Interviewer: How does the starting nanobody sit on its target, a bacterial thioredoxin-dependent peroxiredoxin?

Target: MADKLEVGDRAPNFELPAVYGYKAGATSPSAEEGVTIKLKDFEGKQWVILVFYTFDASPEDTRLMVSLNGYNRKFQTKEVEMMGISWNGVQSHRQFIEVYQLNFTLLSDEKKEMTQKYGVVYEEDDMGQMVKKIRRSTFVIDKTGMIRAIWDDIEDLREHPKDVWAFIQKEKS

Starting nanobody: QVQLQESGGGLVQPGGSLRLSCAASGSSTPFGTMGWYRQPPGKQREWVATIFIFGFPLYADSVKGRFAISRDNAKNTVYLQMNDLKPEDTAVYYCNAQNPDSSSWGQGTQVTVSS

Predicted structure:
């Protein structure tokens, strides 16, 4: 199977349920329900950062999401929209956003279709059964819908947002 | 300084039940998230269940329908009710508690499912 995406490939489109994060200055999370976001909504308008993570409120993903929270406003100054993606449903995402006051959008891939198309799903043996998991990965997609950078299997979760920010600064200076 | 102490582990026959508890000390407020992880012999630690401060639970597929997570915020304690236990559930079970900028782990409690 040749499902691995590379820099220069067209990013697979998605249309996913979403939960908005806290807006600047807000003391309450967004109350909007039934939100759906498409990748193509950003074509011609903004760059997109997609951050694939394993599951809401894991210790590792909490660290990653909280660290990204500190960089989201910087991305926004460069007309970049950052969004997280996992298999969790919108109610879980709403809890995760509210508890940790995340200021960016979380996308729900409960059907596991978009994570498969992005090639971030791997299998491992769990008690005699093969279990699918999300490999933590970040994709930077430009305004034409083309992939400009990929971080696959992120290890340094606290420093990762800095690396992405350095890339954005260089590319959009 | 937050300390987590698990209890309730032990030896049980297949099909049996155990209830794990994890009490947190050193914090005057409830944690945003509490959860359970397990490390089977010779394997990496894996996620079992998570519960948010308001009581919304999440489960790994391998335990869904058999395990139930709950919390008592007044006691700063998280529980894991484990039913219909299988030899594959044998592991050291670790408690985790999180706030926005910190994560604490317990020392673990052994669960052994064997005849």

Designer: All structures and binding outcomes here are computed, not measured. In the binder's CDR2, Phe52 lies against target Ala57, Gln95, Phe96 and Val99, and Phe56 against target Gln91, Ser92 and Gln95. Thr33 in CDR1 hydrogen-bonds to target Tyr100. CDR3 meets the target helix carrying Pro59, Thr62 and Arg63, while the framework touches target Phe55, Pro59 and Met127.

Interviewer: What does the substitution P100V in CDR3 do?

Designer: Predicted affinity rises, making this mutant the running best. Proline rests on target Tyr100, whereas valine meets Val66, plausibly a better hydrophobic match. Binder Trp105 loses contact with target Pro59.

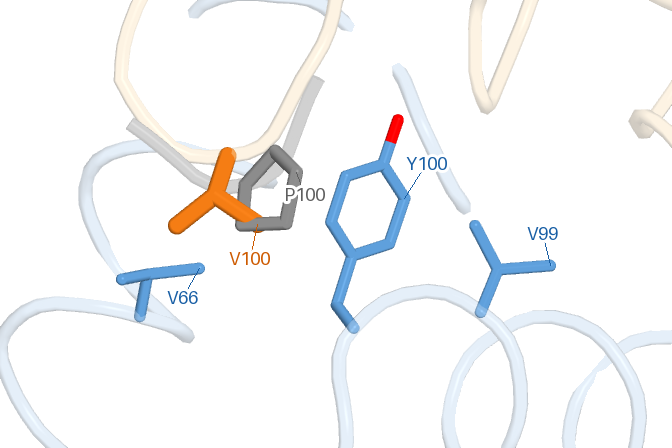
P100V, with the old side chain gray, the new one orange, and target Val66, Val99 and Tyr100 blue. Each close-up shows one of several predicted models, with close polar atoms joined by dashes; some don't hold up in repeat predictions, and the text doesn't count them.

Interviewer: And S103D, in the same loop?

Designer: It is expected to help, and is kept. Serine only grazes target Pro59, but aspartate forms a salt bridge with target Arg63, the likely source of the gain. Binder Trp105 also regains Pro59.

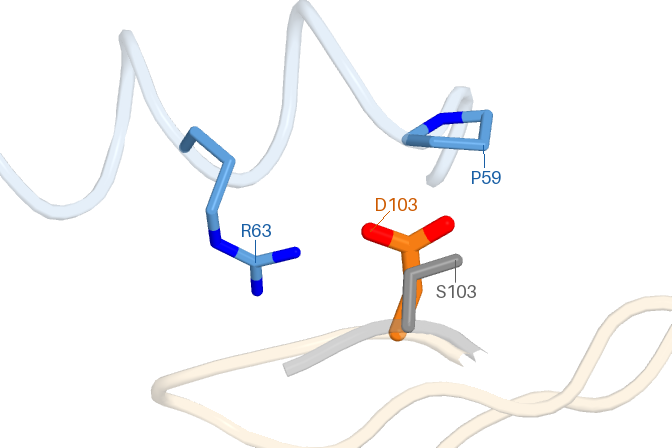
S103D beside target Pro59 and Arg63.

Interviewer: What about F52H in CDR2?

Designer: Computed binding goes down sharply, so phenylalanine stays. Its ring lies against target Ala57, Gln95 and Phe96, while the mutant cannot be placed reliably. Histidine is probably too small and polar for this patch.

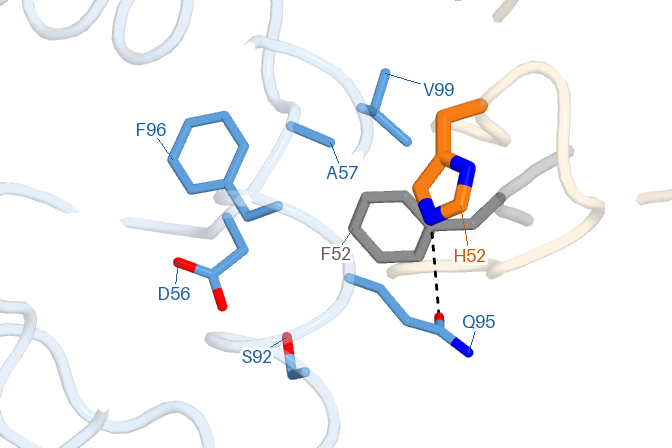
F52H among target Ala57, Gln95, Phe96 and Val99.

Interviewer: How does G32L in CDR1 fare?

Designer: This mutant is expected to be a stronger binder and becomes the running best. Glycine hardly reaches target Val99 and Tyr100; leucine covers both, presumably burying hydrophobic surface. Binder Phe52 and Ile53 also gain contact with Val99.

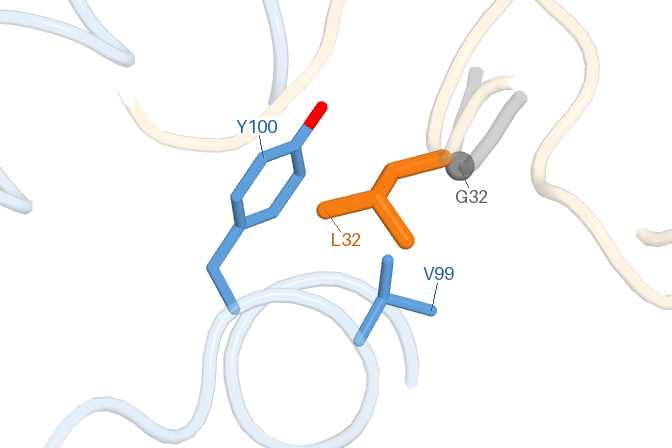
G32L with target Val99 and Tyr100.

Interviewer: What happens with I53V and F56W together in CDR2?

Designer: Predicted affinity falls, and neither is kept. Valine touches target Val99 as isoleucine does. Tryptophan retains target Gln91 and Gln95 but loses Ser92, while binder Phe54 picks up target Glu98. The larger ring may fit less well, but either substitution could be responsible.

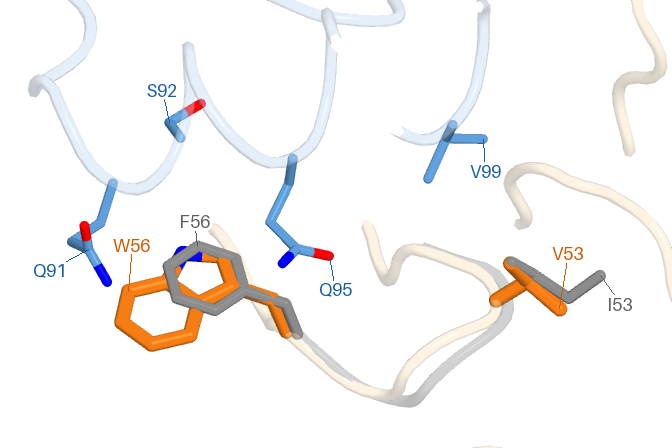
I53V and F56W with target Gln91, Ser92, Gln95 and Val99.

Interviewer: And F52W?

Designer: It is predicted to be very harmful and is dropped. Phenylalanine nestles among target Ala57, Gln95, Phe96 and Val99, but tryptophan yields no dependable arrangement of the complex. The space may be too tight for its double ring.

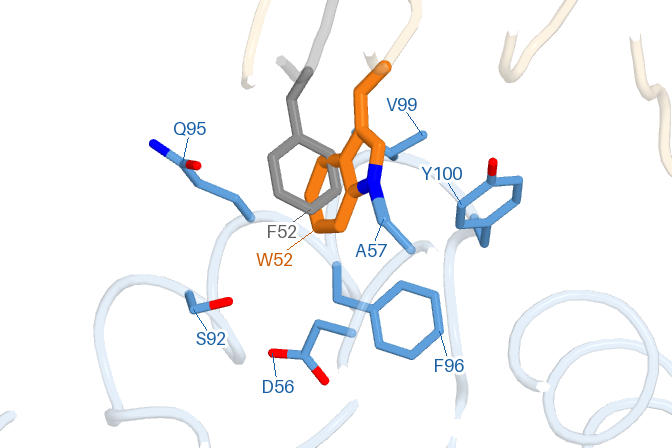
F52W among target Ala57, Gln95, Phe96 and Val99.

Interviewer: What does I53L do?

Designer: Computed binding is essentially unchanged, so isoleucine stays. Leucine only brushes target Val99, where isoleucine sits snugly, suggesting that this contact contributes little.

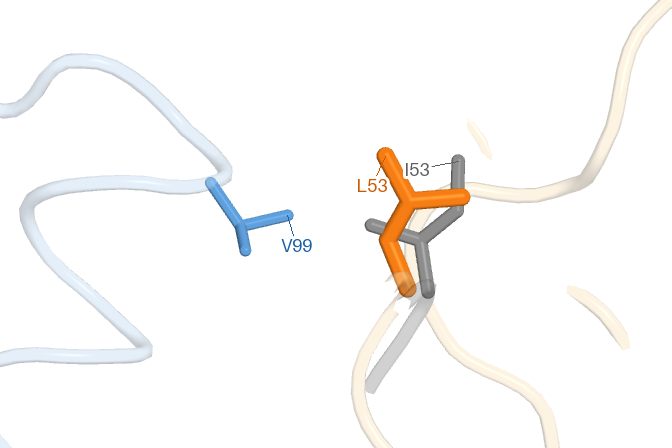
I53L beside target Val99.

Interviewer: How about L58V, further along CDR2?

Designer: That is expected to hurt and is set aside. Leucine rests on target Ser92, while valine scarcely reaches Ser92 or Asn88. The shorter side chain probably leaves a gap.

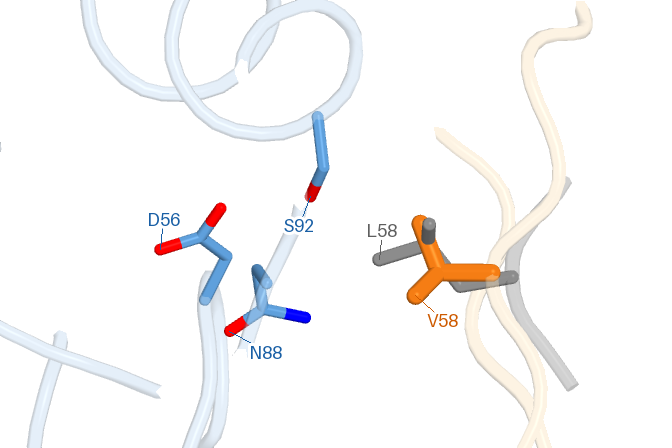
L58V with target Asp56, Asn88 and Ser92.

Interviewer: And L32F, back in CDR1?

Designer: Predicted affinity falls, so leucine remains. Both side chains lie against target Val99 and Tyr100, and the contacts do not explain the difference.

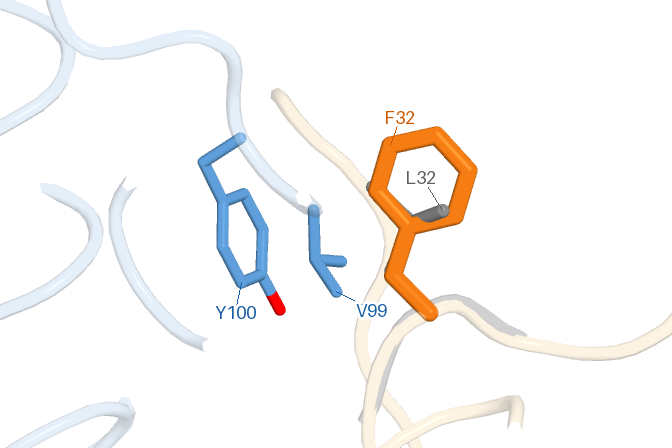
L32F beside target Val99 and Tyr100.

Interviewer: What comes of F52M?

Designer: The mutant is expected to be a weaker binder and is not kept. Methionine touches the same target residues, Ala57, Gln95, Phe96 and Val99, though binder Leu58 shifts from target Ser92 to Asp56. A flexible chain may fill this space less well than a flat ring.

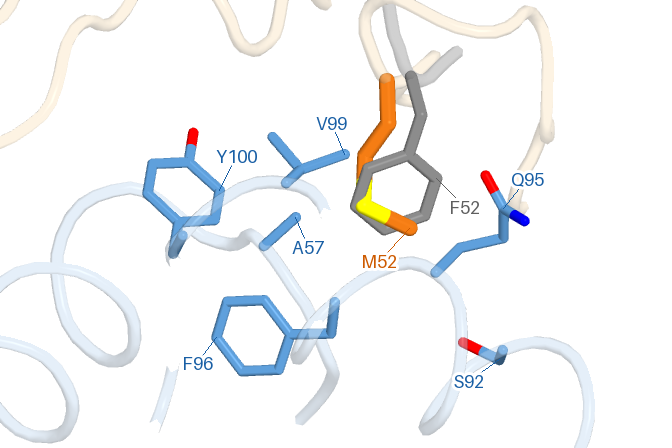
F52M among target Ala57, Gln95, Phe96 and Val99.

Interviewer: And F56N?

Designer: Computed binding goes down steeply, and phenylalanine stays. Its ring spans Gln91, Ser92 and Gln95 on the target helix; asparagine reaches only Gln95. Even these polar residues seem to favor a broad surface to lie against.

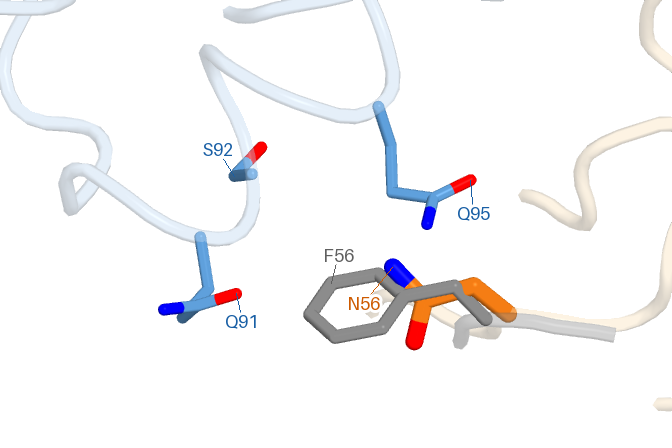
F56N with target Gln91, Ser92 and Gln95.

Interviewer: What about T33G in CDR1?

Designer: It is expected to hurt badly and is discarded. Glycine lacks the hydroxyl threonine can use to hydrogen-bond with target Tyr100, and may also loosen the loop. The mutant's placement is too uncertain to tell which matters.

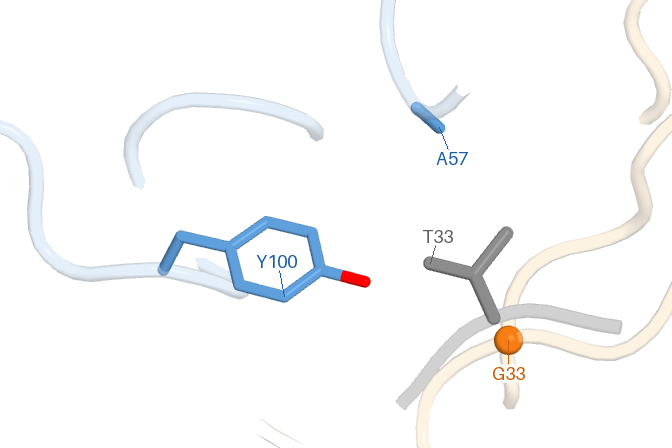
T33G beside target Ala57 and Tyr100.

Interviewer: How does T50W in CDR2 turn out?

Designer: Predicted affinity falls a long way, so threonine remains. It just skims target Ala57, whereas tryptophan presses on target Phe55, Ser58 and Pro59, and binder Leu58 loses target Ser92. Despite the new contacts, the bulk may disturb the surrounding fit.

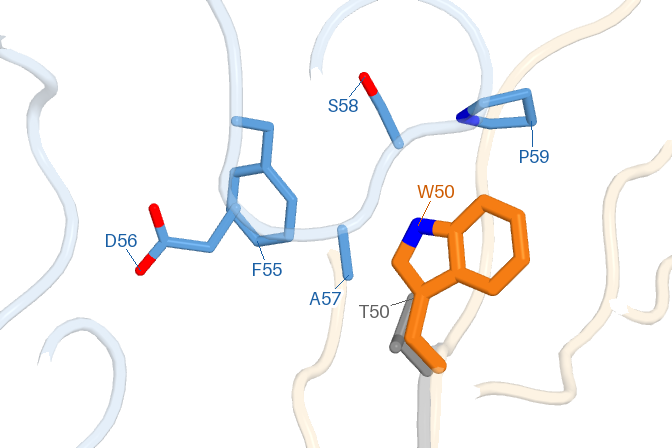
T50W with target Phe55, Ala57, Ser58 and Pro59.

Interviewer: What about L32E with D103L?

Designer: The pair is predicted to be very harmful and is dropped. No reliable complex emerges. Glutamate puts a charge where leucine covers target Val99 and Tyr100, and replacing aspartate removes the salt bridge to target Arg63. Their effects cannot be separated.

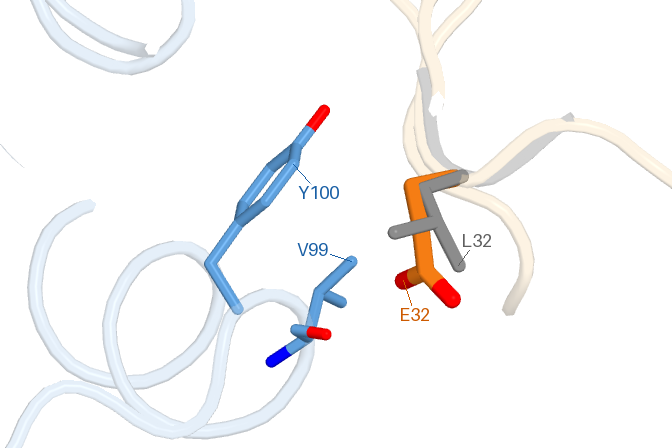
L32E, laid onto the earlier design's pose, with target Val99 and Tyr100.

Interviewer: And L32Y?

Designer: Computed binding goes down greatly, so leucine stays on target Val99 and Tyr100. The mutant has no trustworthy placement. Since phenylalanine costs less, tyrosine's hydroxyl may add a polar penalty to an already awkward ring.

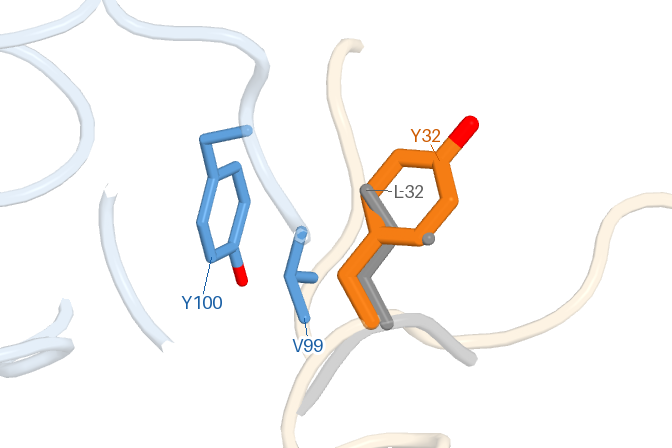
L32Y, laid onto the earlier design's pose, with target Val99 and Tyr100.

Interviewer: What do F56Q in CDR2 and N99M in CDR3 do together?

Designer: This mutant is expected to be a much weaker binder, and neither is kept. Glutamine holds target Gln95 but loses Gln91 and Ser92. Methionine, like asparagine, hardly meets target Tyr100. New hydrogen bonds elsewhere do not compensate. The loss resembles F56N, though N99M may contribute.

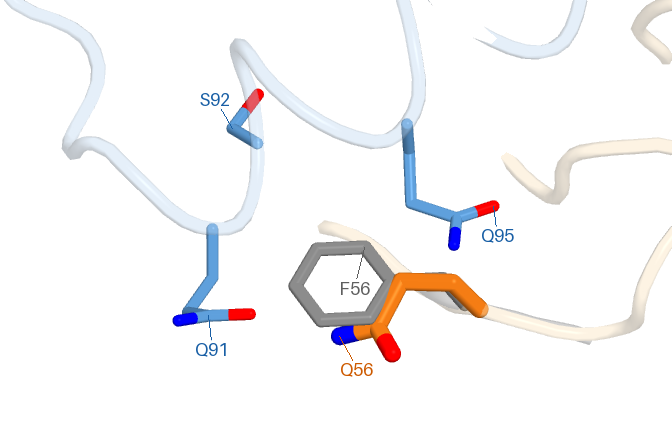
F56Q with target Gln91, Ser92 and Gln95.

Interviewer: And F54S with L58I, both in CDR2?

Designer: Predicted affinity rises, giving a new running best. Binder Phe54 has no stable target contact, whereas serine hydrogen-bonds to target Gln95. At binder position 58, contact moves from target Ser92 to Asp56. The new bond, the repacking or both could explain the gain.

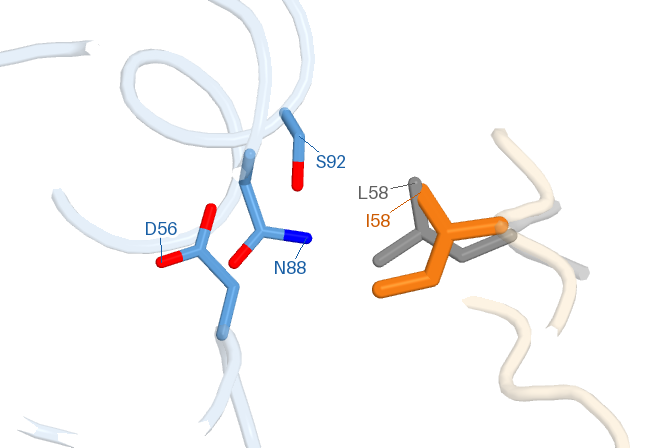
L58I with target Asp56, Asn88 and Ser92.

Interviewer: What does S102R in CDR3 do?

Designer: It is predicted to be harmless but no real help, so serine stays. Serine lightly touches target Arg63, while arginine finds no lasting partner, perhaps pointing into solvent.

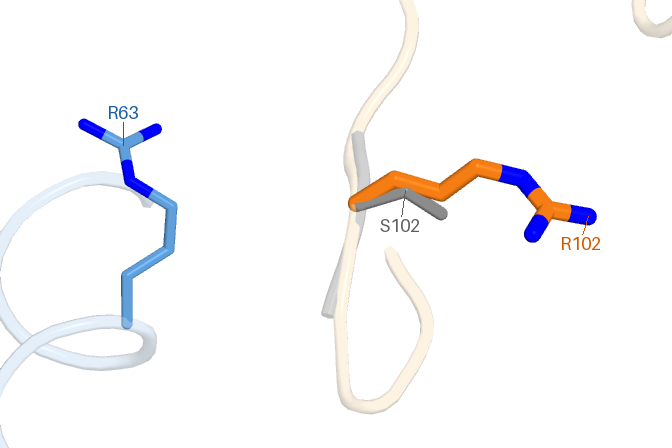
S102R beside target Arg63.

Interviewer: Which design is best overall?

Designer: The one carrying G32L, F54S, L58I, P100V and S103D. It is expected to be a far stronger binder than the start, and its interface is modelled with confidence.

Its sequence: QVQLQESGGGLVQPGGSLRLSCAASGSSTPFLTMGWYRQPPGKQREWVATIFISGFPIYADSVKGRFAISRDNAKNTVYLQMNDLKPEDTAVYYCNAQNVDSDSWGQGTQVTVSS

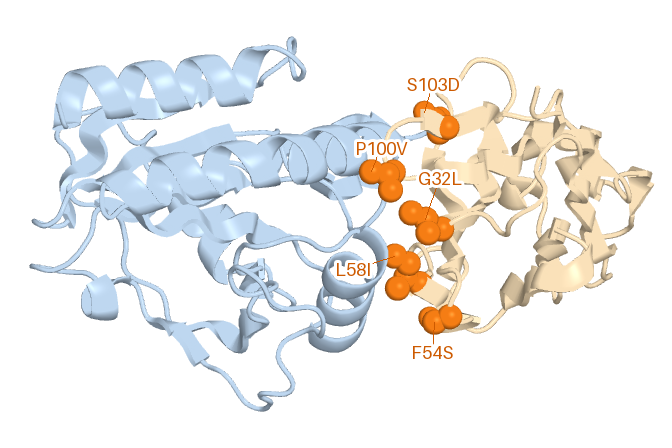
The final complex, with the target pale blue, the binder pale orange and side chains that differ from the start as orange spheres.

Interviewer: What does this target want from a binder?

Designer: The predictions favor closely fitted side chains along the target helix from Gln91 to Tyr100. On the binder, that means phenylalanines at 52 and 56, an aliphatic leucine at 32, and Thr33 hydrogen-bonding to target Tyr100. In CDR3, they favor a small hydrophobic valine at 100 against target Val66 and an acidic aspartate at 103 opposite target Arg63. Binder Ser54 and Ile58 are favored as a pair. Framework Tyr37, Trp47 and Trp105 cover target Phe55 and Pro59, though no mutant tests them.

The predictions argue against histidine, methionine or tryptophan at binder position 52, smaller polar residues at 56, aromatic rings at 32, glycine at 33, valine at 58 and tryptophan at 50. Shape and chemical fit appear to matter more than simply adding contacts.